# Fitting an antibody to a Fibrobacter helix-turn-helix protein

A glutamate sits in a loop between two hydrophobic residues, on a surface rich in arginine and lysine. That surface belongs to the target, an HTH domain-containing protein from Fibrobacter. All structures here are computed, so every effect on binding is a prediction, not a measurement.

Target sequence: MSQQNVTVKIGERQKLILNIVKENPNILQTELAERLEVRRETIYRDMKKLVDAGILSRSDSDKKCTWKVVEKF

Starting antibody Fv: VH: QVQLVQSGAEVKKPGSSVKVSCKASGGSFSISRGFLSWVRQAPGQGLEWMGGIYAKFGIINYAQKFQGRVTITADESTSTAYMELSSLRSEDTAVYYCARMYELDDSAVWGQGTTVTVSS VL: DIQMTQSPSSVSTSVGDRVTITCRASQDIDLDLAWYQQKPGKAPKLLIYDADILGSGVPSRFSGSGSGTDFTLTISTLQPEDFATYYCQQYFSFKYTFGGGTKVDIK

Folding the sequences together gives this model.
Amino acid sequence: MSQQNVTVKIGERQKLILNIVKENPNILQTELAERLEVRRETIYRDMKKLVDAGILSRSDSDKKCTWKVVEKF
Amino acid sequence: QVQLVQSGAEVKKPGSSVKVSCKASGGSFSISRGFLSWVRQAPGQGLEWMGGIYAKFGIINYAQKFQGRVTITADESTSTAYMELSSLRSEDTAVYYCARMYELDDSAVWGQGTTVTVSS
Amino acid sequence: DIQMTQSPSSVSTSVGDRVTITCRASQDIDLDLAWYQQKPGKAPKLLIYDADILGSGVPSRFSGSGSGTDFTLTISTLQPEDFATYYCQQYFSFKYTFGGGTKVDIK
């Protein structure tokens, strides 16, 4: 099963999410929902879609949870 | 109780401009909260999105059909948004609504509508 | 701009009937689809958002389904107050678009 070459269309809200995450990699999803003025469930759906598509990744360590936007070549 | 209150009806001649206001009031609602849209409806016709403003993020977008004729602004100090449509034609006769249709915690909020009549 | 194709344009029907209205987007819009009800002389009222979530105070006889490009509004048992015009609307982008509308009239 190939996981490469999957194309995911990014909505305008998801683009705002990526910009905010680049600015604040430790942002909580509840803070994202407040910033974007949407329900938490909407942010959860968006973040999951971005992670599943490989655009966003999460690092949980003994410090803090950090988001990383995966740059394409 | 969040409300969007629009300016009154207008009668205009072809070639002129109209500027409709939309004031947000009630509760913690402000004109800059969320994406505020302008939607029109000609007599007997469907809803037509004209443009919108998300002042918080500096986003202003217009439907292709109205690009170059419509200008949308917001004044946060008065909690009022404005839509100006220029070079009016008879087919611009419609009811014009402001609306916040994408909402986190509340149902959509629509203004009462402003009737604009363009006649020679 | 994302085009929304709504069908049918009108339905003649009776109280108690099941009514189904469809909406097709010209591109994948995920779940970013709302349904509105409008009665003459009134502003539209939100029925459904995020494709299948009922708006506040909306009766359970209304339901939405679909994702991507194909969406459906269903009224399971039509009531007298449901005679109105219904619109779909996408908010996948900050350039919204409406479907052409479906008028639901008494037979």
């Amino acid at each position: 099963m190939s996981q490469q070459n999957v194309t995911v269309k990014i909505g305008e809200r998801q683009k705002l999410i990526l910009n905010i995450v680049k600015e604040n990699p430790n942002i909580l999803q509840t803070e994202l929902a407040e910033r974007l003025e949407v329900r938490r469930e909407t942010i959860y759906r968006d973040m999951k879609k971005l992670v599943d598509a490989g655009i966003l990744s999460r690092s949980d360590s003994d410090k803090k949870c950090t988001w990383k936007v995966v740059e394409k070549f | 109780q969040v409300q969007l209150v629009q300016s009154g009806a207008e009668v205009k001649k072809p070639g002129s401009s109209v500027k409709v206001s939309c004031k947000a009031s009630g509760g913690s609602f402000s004109i800059s909260r969320g994406f505020l849209s302008w939607v029109r409806q000609a007599p007997g016709q469907g809803l037509e999105w004209m443009g919108g403003i998300y002042a918080k993020f500096g986003i202003i977008n217009y439907a292709q059909k109205f690009q170059g004729r419509v200008t949308i602004t917001a004044d946060e100090s008065t909690s009022t948004a404005y839509m100006e449509l220029s070079s009016l034609r008879s087919e611009d006769t419609a009811v014009y609504y402001c609306a916040r249709m994408y909402e986190l915690d509340d149902s959509a909020v629509w203004g009462q509508g402003t009737t604009v009549t363009v006649s020679s | 701009d994302i085009q929304m194709t709504q069908s049918p344009s009108s339905v003649s029907t009776s109280v108690g009937d099941r009514v189904t209205i469809t909406c097709r987007a010209s591109q994948d819009i995920d779940l970013d689809l709302a349904w509105y009800q409008q009665k003459p002389g009134k502003a539209p009222k939100l029925l459904i958002y995020d494709a299948d979530i009922l708006g506040s105070g909306v009766p359970s006889r209304f339901s939405g389904s679909g994702s991507g490009t194909d969406f459906t509004l269903t009224i399971s048992t039509l009531q007298p107050e449901d005679f109105a015009t219904y619109y779909c609307q996408q908010y996948f982008s900050f350039k919204y678009t409406f479907g052409g509308g479906t008028k639901v009239d008494i037979k």

HC and LC mark the binder's heavy and light chains, each numbered sequentially; unmarked residues are the target's. Each trial mutates the incumbent, the best design so far.

## Trial 1

HC Tyr54, in CDR-H2, hydrogen-bonds to Glu37 and the Leu36 backbone. Does HC p.Tyr54Phe give the target a stronger partner?

No, the prediction is an equivalent one, so the incumbent stays. Phenylalanine loses both bonds and only grazes Leu16 and Leu36, while HC Phe57 gains contact with Ile20. The hydroxyl appears dispensable.

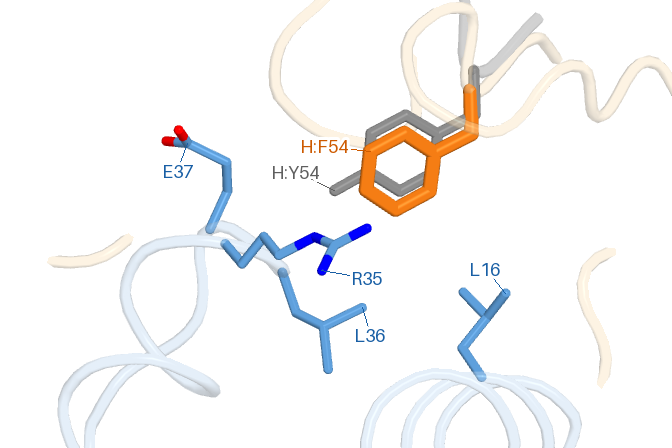
HC p.Tyr54Phe near Leu16, Leu36 and Glu37, with the old side chain gray, the new one orange and target residues blue. In every panel, a dashed line is a polar contact in that particular model; a bond that most other predictions lack is treated as absent in the text.

## Trial 2

Framework residue LC Tyr49 lies against Arg39 and hydrogen-bonds to it. What does LC p.Tyr49Phe do to the interaction?

Nothing notable is predicted, and tyrosine stays. The bond disappears but the ring still meets Arg39, suggesting that packing matters more than the hydroxyl.

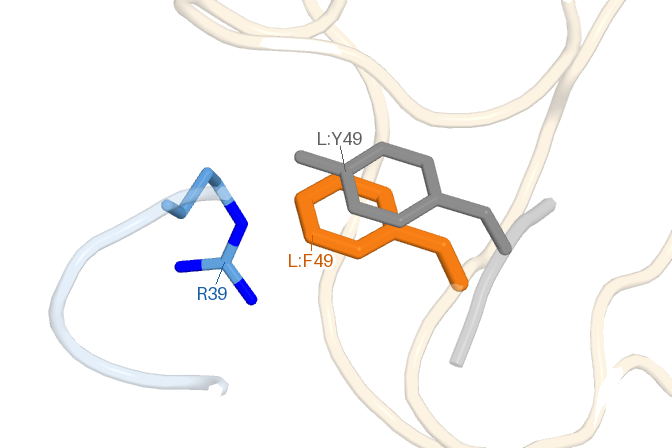
LC p.Tyr49Phe beside Arg39.

## Trial 3

HC Tyr102, in CDR-H3, rests on Val38. Does the HC p.Tyr102Ile variant bind more tightly than the incumbent?

No, just as tightly in the model, and it is set aside. Isoleucine makes no steady contact. HC Arg100 gains a salt bridge to Glu37 as HC Tyr54 loses its bond there, so the changes may offset each other.

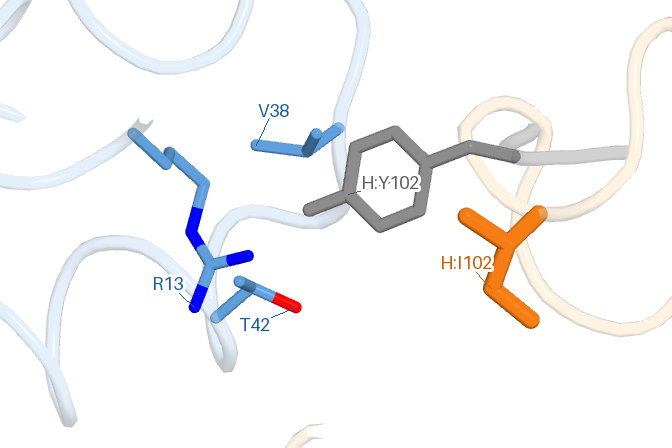
HC p.Tyr102Ile with Arg13, Val38 and Thr42.

## Trial 4

HC Tyr102 still rests on Val38, while HC Asp105 has no steady contact. Does HC p.Tyr102Asp with HC p.Asp105Arg hold the target more tightly?

Seemingly yes, by a large predicted margin, and this becomes the incumbent. Neither new residue steadily touches the target. Instead, HC Glu103 packs against Val38 and bonds to the Arg39 backbone, and HC Arg100 pairs with Glu37, which loses three hydrogen bonds. Moving the charges may reshape CDR-H3, though neither mutation can be credited alone.

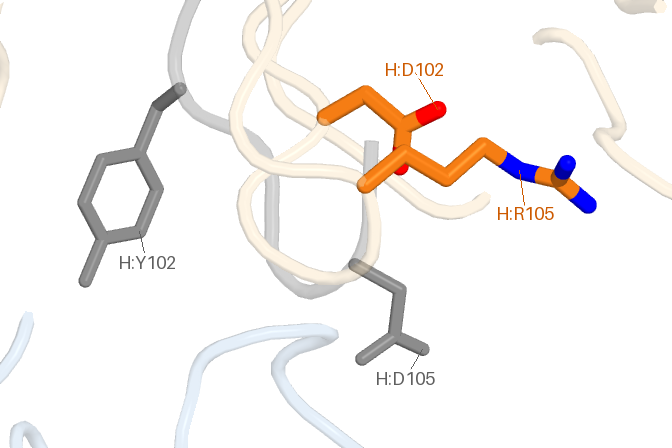
HC p.Tyr102Asp and HC p.Asp105Arg, with the old binder laid onto the new pose and no target residue near enough to draw.

## Trial 5

HC Arg33, in CDR-H1, packs and forms a salt bridge with Glu37; HC Tyr54 now leans on Leu16. How does HC p.Arg33Lys with HC p.Tyr54Ile compare with the incumbent?

It is predicted to underperform badly and is dropped. Lysine keeps the packing without the bridge, isoleucine only brushes Leu16, and bonds to Arg35, Gln14 and Thr42 vanish elsewhere. Arginine's broad charged tip, the aromatic ring, or both may help seat the binder.

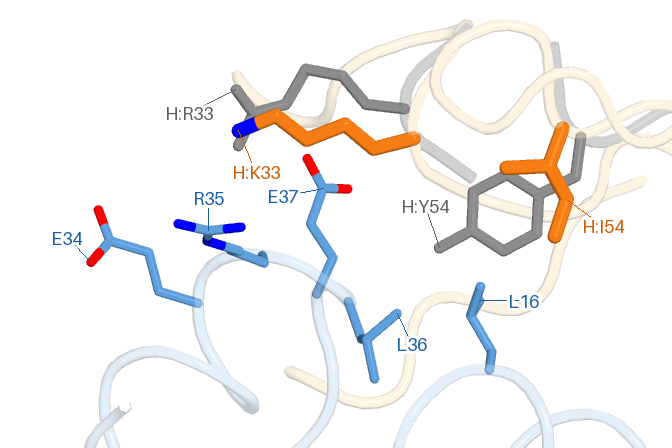
HC p.Arg33Lys and HC p.Tyr54Ile near Leu16, Leu36 and Glu37.

## Trial 6

HC Glu103 engages Val38, Arg39 and Thr42, and LC Tyr49 also holds Arg39. Does HC p.Glu103Asp with LC p.Tyr49Asp make a stronger partner?

No, a far weaker one by prediction, and the incumbent stays. The model cannot place the variant reliably. The shorter acid may fall short, or Arg39 may miss the ring it lay against; extra negative charge apparently does not compensate.

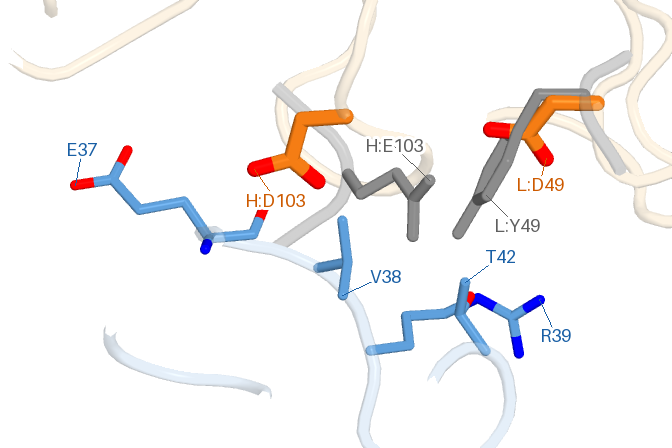
HC p.Glu103Asp and LC p.Tyr49Asp, laid onto the earlier design's pose near Val38, Arg39 and Thr42.

## Trial 7

HC Met101 has no steady contact, and LC Leu31, in CDR-L1, packs against Arg45. What does HC p.Met101Leu with LC p.Leu31Glu do to the interaction?

It tightens the predicted interaction, and both mutations carry forward. Glutamate preserves the packing and adds a salt bridge to Arg45, a plausible benefit. HC Leu101 makes no steady contact but could contribute by shaping its loop.

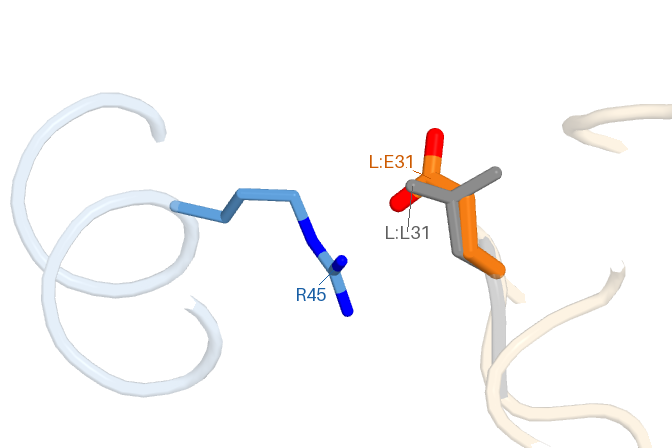
LC p.Leu31Glu beside Arg45.

## Trial 8

HC Asp106 grazes Arg39. LC Phe92, in CDR-L3, covers Lys9, Ile10 and Gly11 and bonds backbone to backbone with Glu12. Does HC p.Asp106Asn with LC p.Phe92Trp bind more tightly?

No, about as tightly in the model, so neither is kept. Both positions retain their contacts. The loop around Gly11, which has no side chain, seems to accommodate either flat ring.

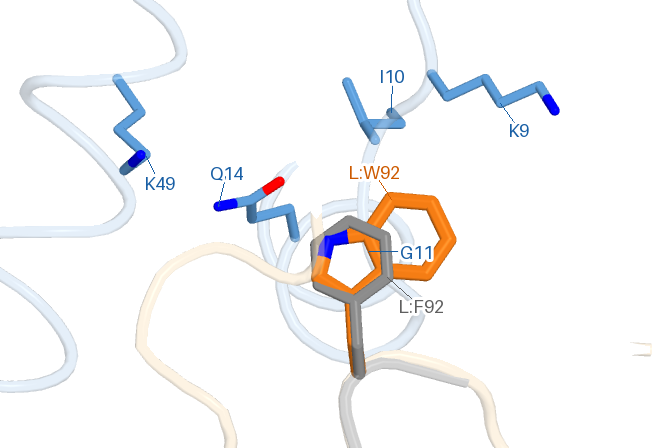
LC p.Phe92Trp with Lys9, Ile10 and Gly11.

## Trial 9

Next to LC Phe92 on that loop, LC Ser93 just reaches Glu12. Does LC p.Phe92Ile with LC p.Ser93Thr hold on more tightly?

Seemingly not; the predicted grip loosens sharply, and the pair is dropped. No reliable pose emerges. Losing the ring is a likely cause, but two adjacent β-branched residues might also distort the backbone that meets Glu12.

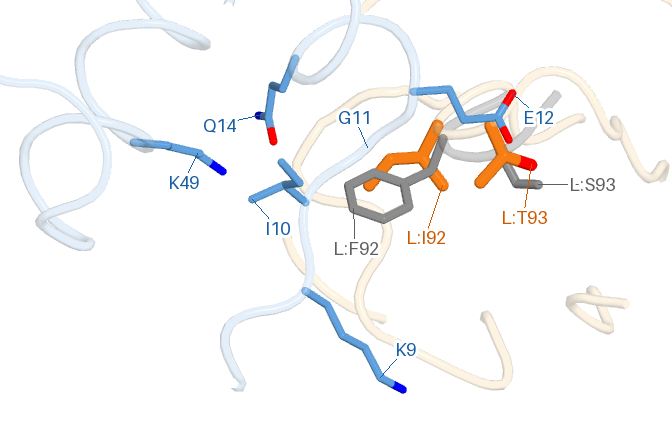
LC p.Phe92Ile and LC p.Ser93Thr near Lys9, Ile10, Gly11 and Glu12.

## Trial 10

LC Glu31 packs and forms a salt bridge with Arg45. How does LC p.Glu31Tyr compare with the incumbent?

It probably matches it in predicted binding, and glutamate stays. Tyrosine keeps only the packing, so the bridge is not essential. Perhaps a ring suits arginine equally well, or perhaps HC Leu101 supplied much of trial 7's gain.

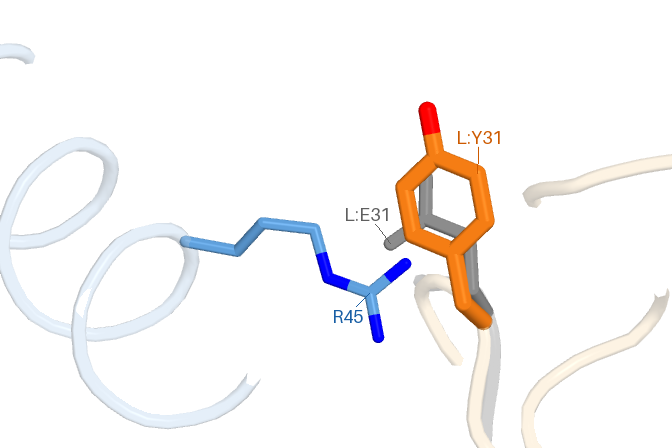
LC p.Glu31Tyr beside Arg45.

## Trial 11

LC Lys95, in CDR-L3, has no steady target contact. Does LC p.Lys95Pro give the target a stronger partner?

Yes, the prediction is a stronger one, and it becomes the incumbent. Proline makes no steady contact either, but neighboring LC Phe94 leaves Leu16 and gains a backbone hydrogen bond to Glu12, while HC Tyr54 regains the Leu36 backbone. Proline may stiffen the loop in a useful shape; removing a positive charge could also help.

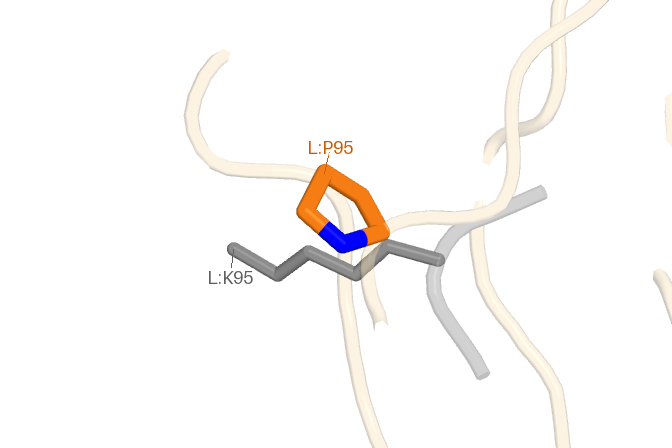
LC p.Lys95Pro, with no target residue near enough to draw.

## Trial 12

HC Tyr54 touches Leu16 and bonds to Leu36, and HC Leu104 packs against Glu37. What does HC p.Tyr54His with HC p.Leu104Phe do to the interaction?

The predicted interaction holds, and the incumbent stays. Histidine has no steady contact and HC Glu103 loses its bond to Thr42, while phenylalanine spans Glu37 and Val38. The added packing may balance the losses.

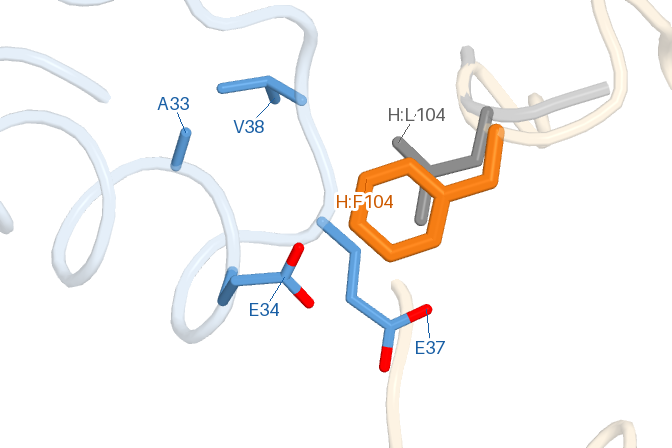
HC p.Leu104Phe near Glu37 and Val38.

## Trial 13

LC Phe94 packs against Glu12 and bonds to it through the backbone. Does LC p.Phe94Tyr bind more tightly?

No, just as tightly by prediction, so it is not kept. Both contacts persist and the hydroxyl adds none. Elsewhere Glu37 trades its bridge with HC Arg100 for bonds to HC Gly34 and HC Tyr54, apparently an even exchange.

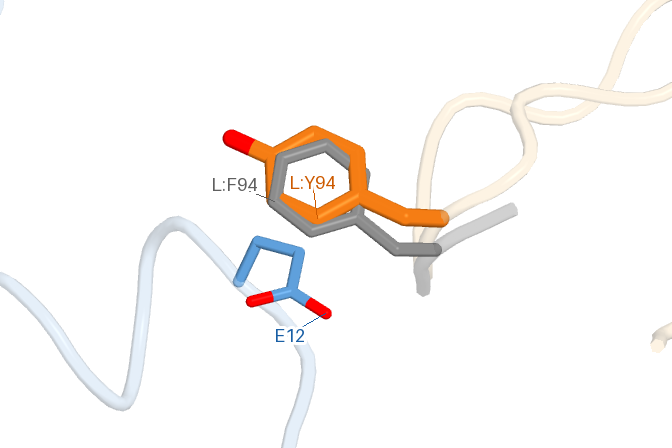
LC p.Phe94Tyr beside Glu12.

## Trial 14

HC Lys56 bonds to the Arg35 backbone, and LC Phe94 sits on Glu12. Does HC p.Lys56Val with LC p.Phe94Tyr hold on more tightly?

Seemingly not; the modeled grip stays similar, and the incumbent remains. Valine loses the bond, tyrosine keeps its contacts, and LC Tyr96 settles against Glu12. Since tyrosine alone changes little, the lysine's bond looks expendable.

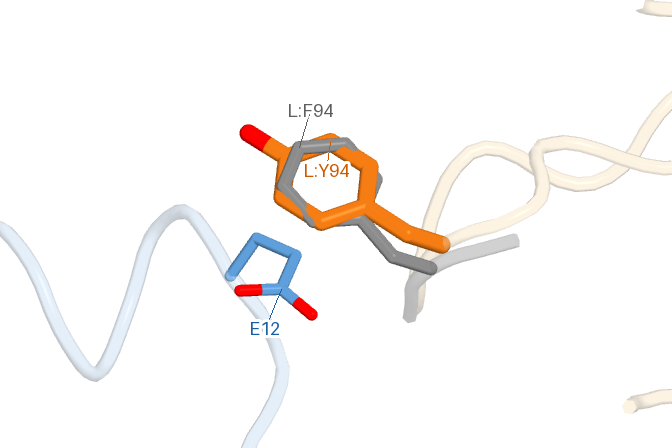
LC p.Phe94Tyr, as modeled in this double variant, beside Glu12.

## Trial 15

LC Phe94 offers Glu12 both a ring and a backbone bond. How does LC p.Phe94Met compare with the incumbent?

It probably matches it in the model and is set aside. Methionine loses the bond but still packs against Glu12, joined by LC Tyr96, and Glu37 swaps partners as in trial 13. A flexible hydrophobic side chain seems sufficient here.

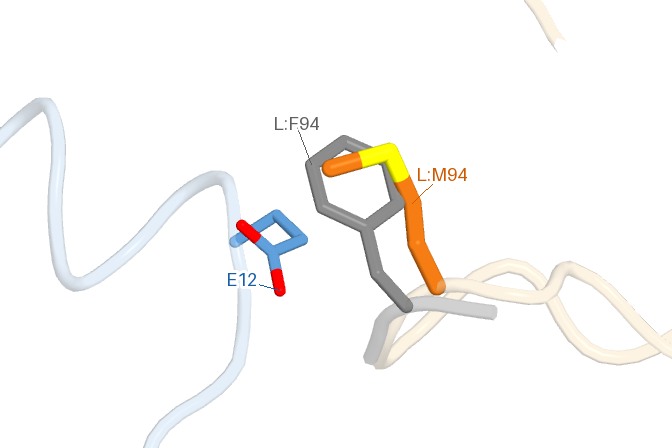
LC p.Phe94Met beside Glu12.

## Trial 16

LC Ile53, in CDR-L2, packs against Arg39, and LC Tyr96 skims Glu12. Does LC p.Ile53Met with LC p.Tyr96His make a stronger partner?

No, an equivalent one by prediction, so neither is kept. Methionine preserves the packing, histidine has no steady contact, LC Phe94 loses its backbone bond, and Glu37 again swaps partners. Both positions appear tolerant.

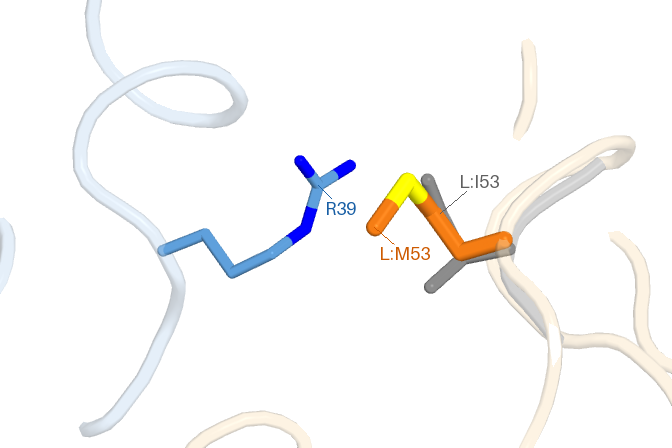
LC p.Ile53Met beside Arg39.

## What this target wants

The best design comes from trial 11 and is predicted to bind far better than the start, with a confidently modeled interface. It carries HC p.Met101Leu, HC p.Tyr102Asp, HC p.Asp105Arg, LC p.Leu31Glu and LC p.Lys95Pro.

Final sequence: VH: QVQLVQSGAEVKKPGSSVKVSCKASGGSFSISRGFLSWVRQAPGQGLEWMGGIYAKFGIINYAQKFQGRVTITADESTSTAYMELSSLRSEDTAVYYCARLDELRDSAVWGQGTTVTVSS VL: DIQMTQSPSSVSTSVGDRVTITCRASQDIDEDLAWYQQKPGKAPKLLIYDADILGSGVPSRFSGSGSGTDFTLTISTLQPEDFATYYCQQYFSFPYTFGGGTKVDIK

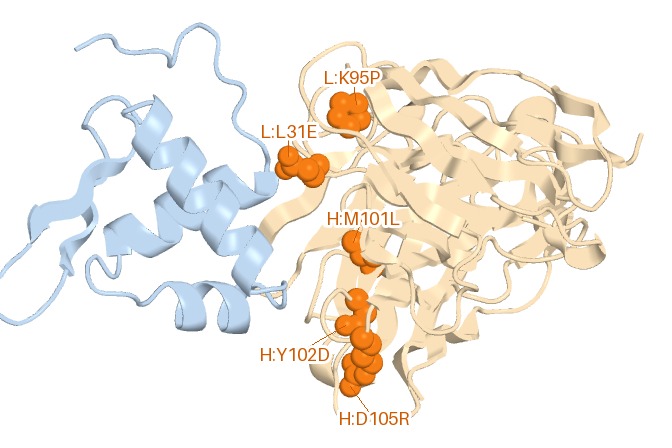
The final complex, with the target pale blue, the binder pale orange and side chains that differ from the start as orange spheres.

The predictions favor arginines at HC 33 and 100 around Glu37, and acids facing the basic surface: HC Glu103 by Arg39 and Thr42, LC Asp30 at Lys49, LC Asp32 at Arg13, and LC Asp50 at Arg39 and Arg45. LC 31 accepts glutamate or tyrosine. Several of these contacts, like that of HC Phe57 with Leu16, Ile20 and Leu36, are never tested directly.

They also favor rings at LC 92 over Lys9 to Gly11, at LC 49 against Arg39, and at HC 54 near Leu16, while LC 94 takes a ring or methionine. Loop shape seems to matter too, since four of the five retained mutations, including the proline at LC 95, make no steady target contact.

The changes to avoid are those that shorten side chains at HC 33, HC 103 or LC 49, or replace the rings at HC 54 or LC 92 with isoleucine. Each accompanies a large predicted loss, though always alongside a second mutation.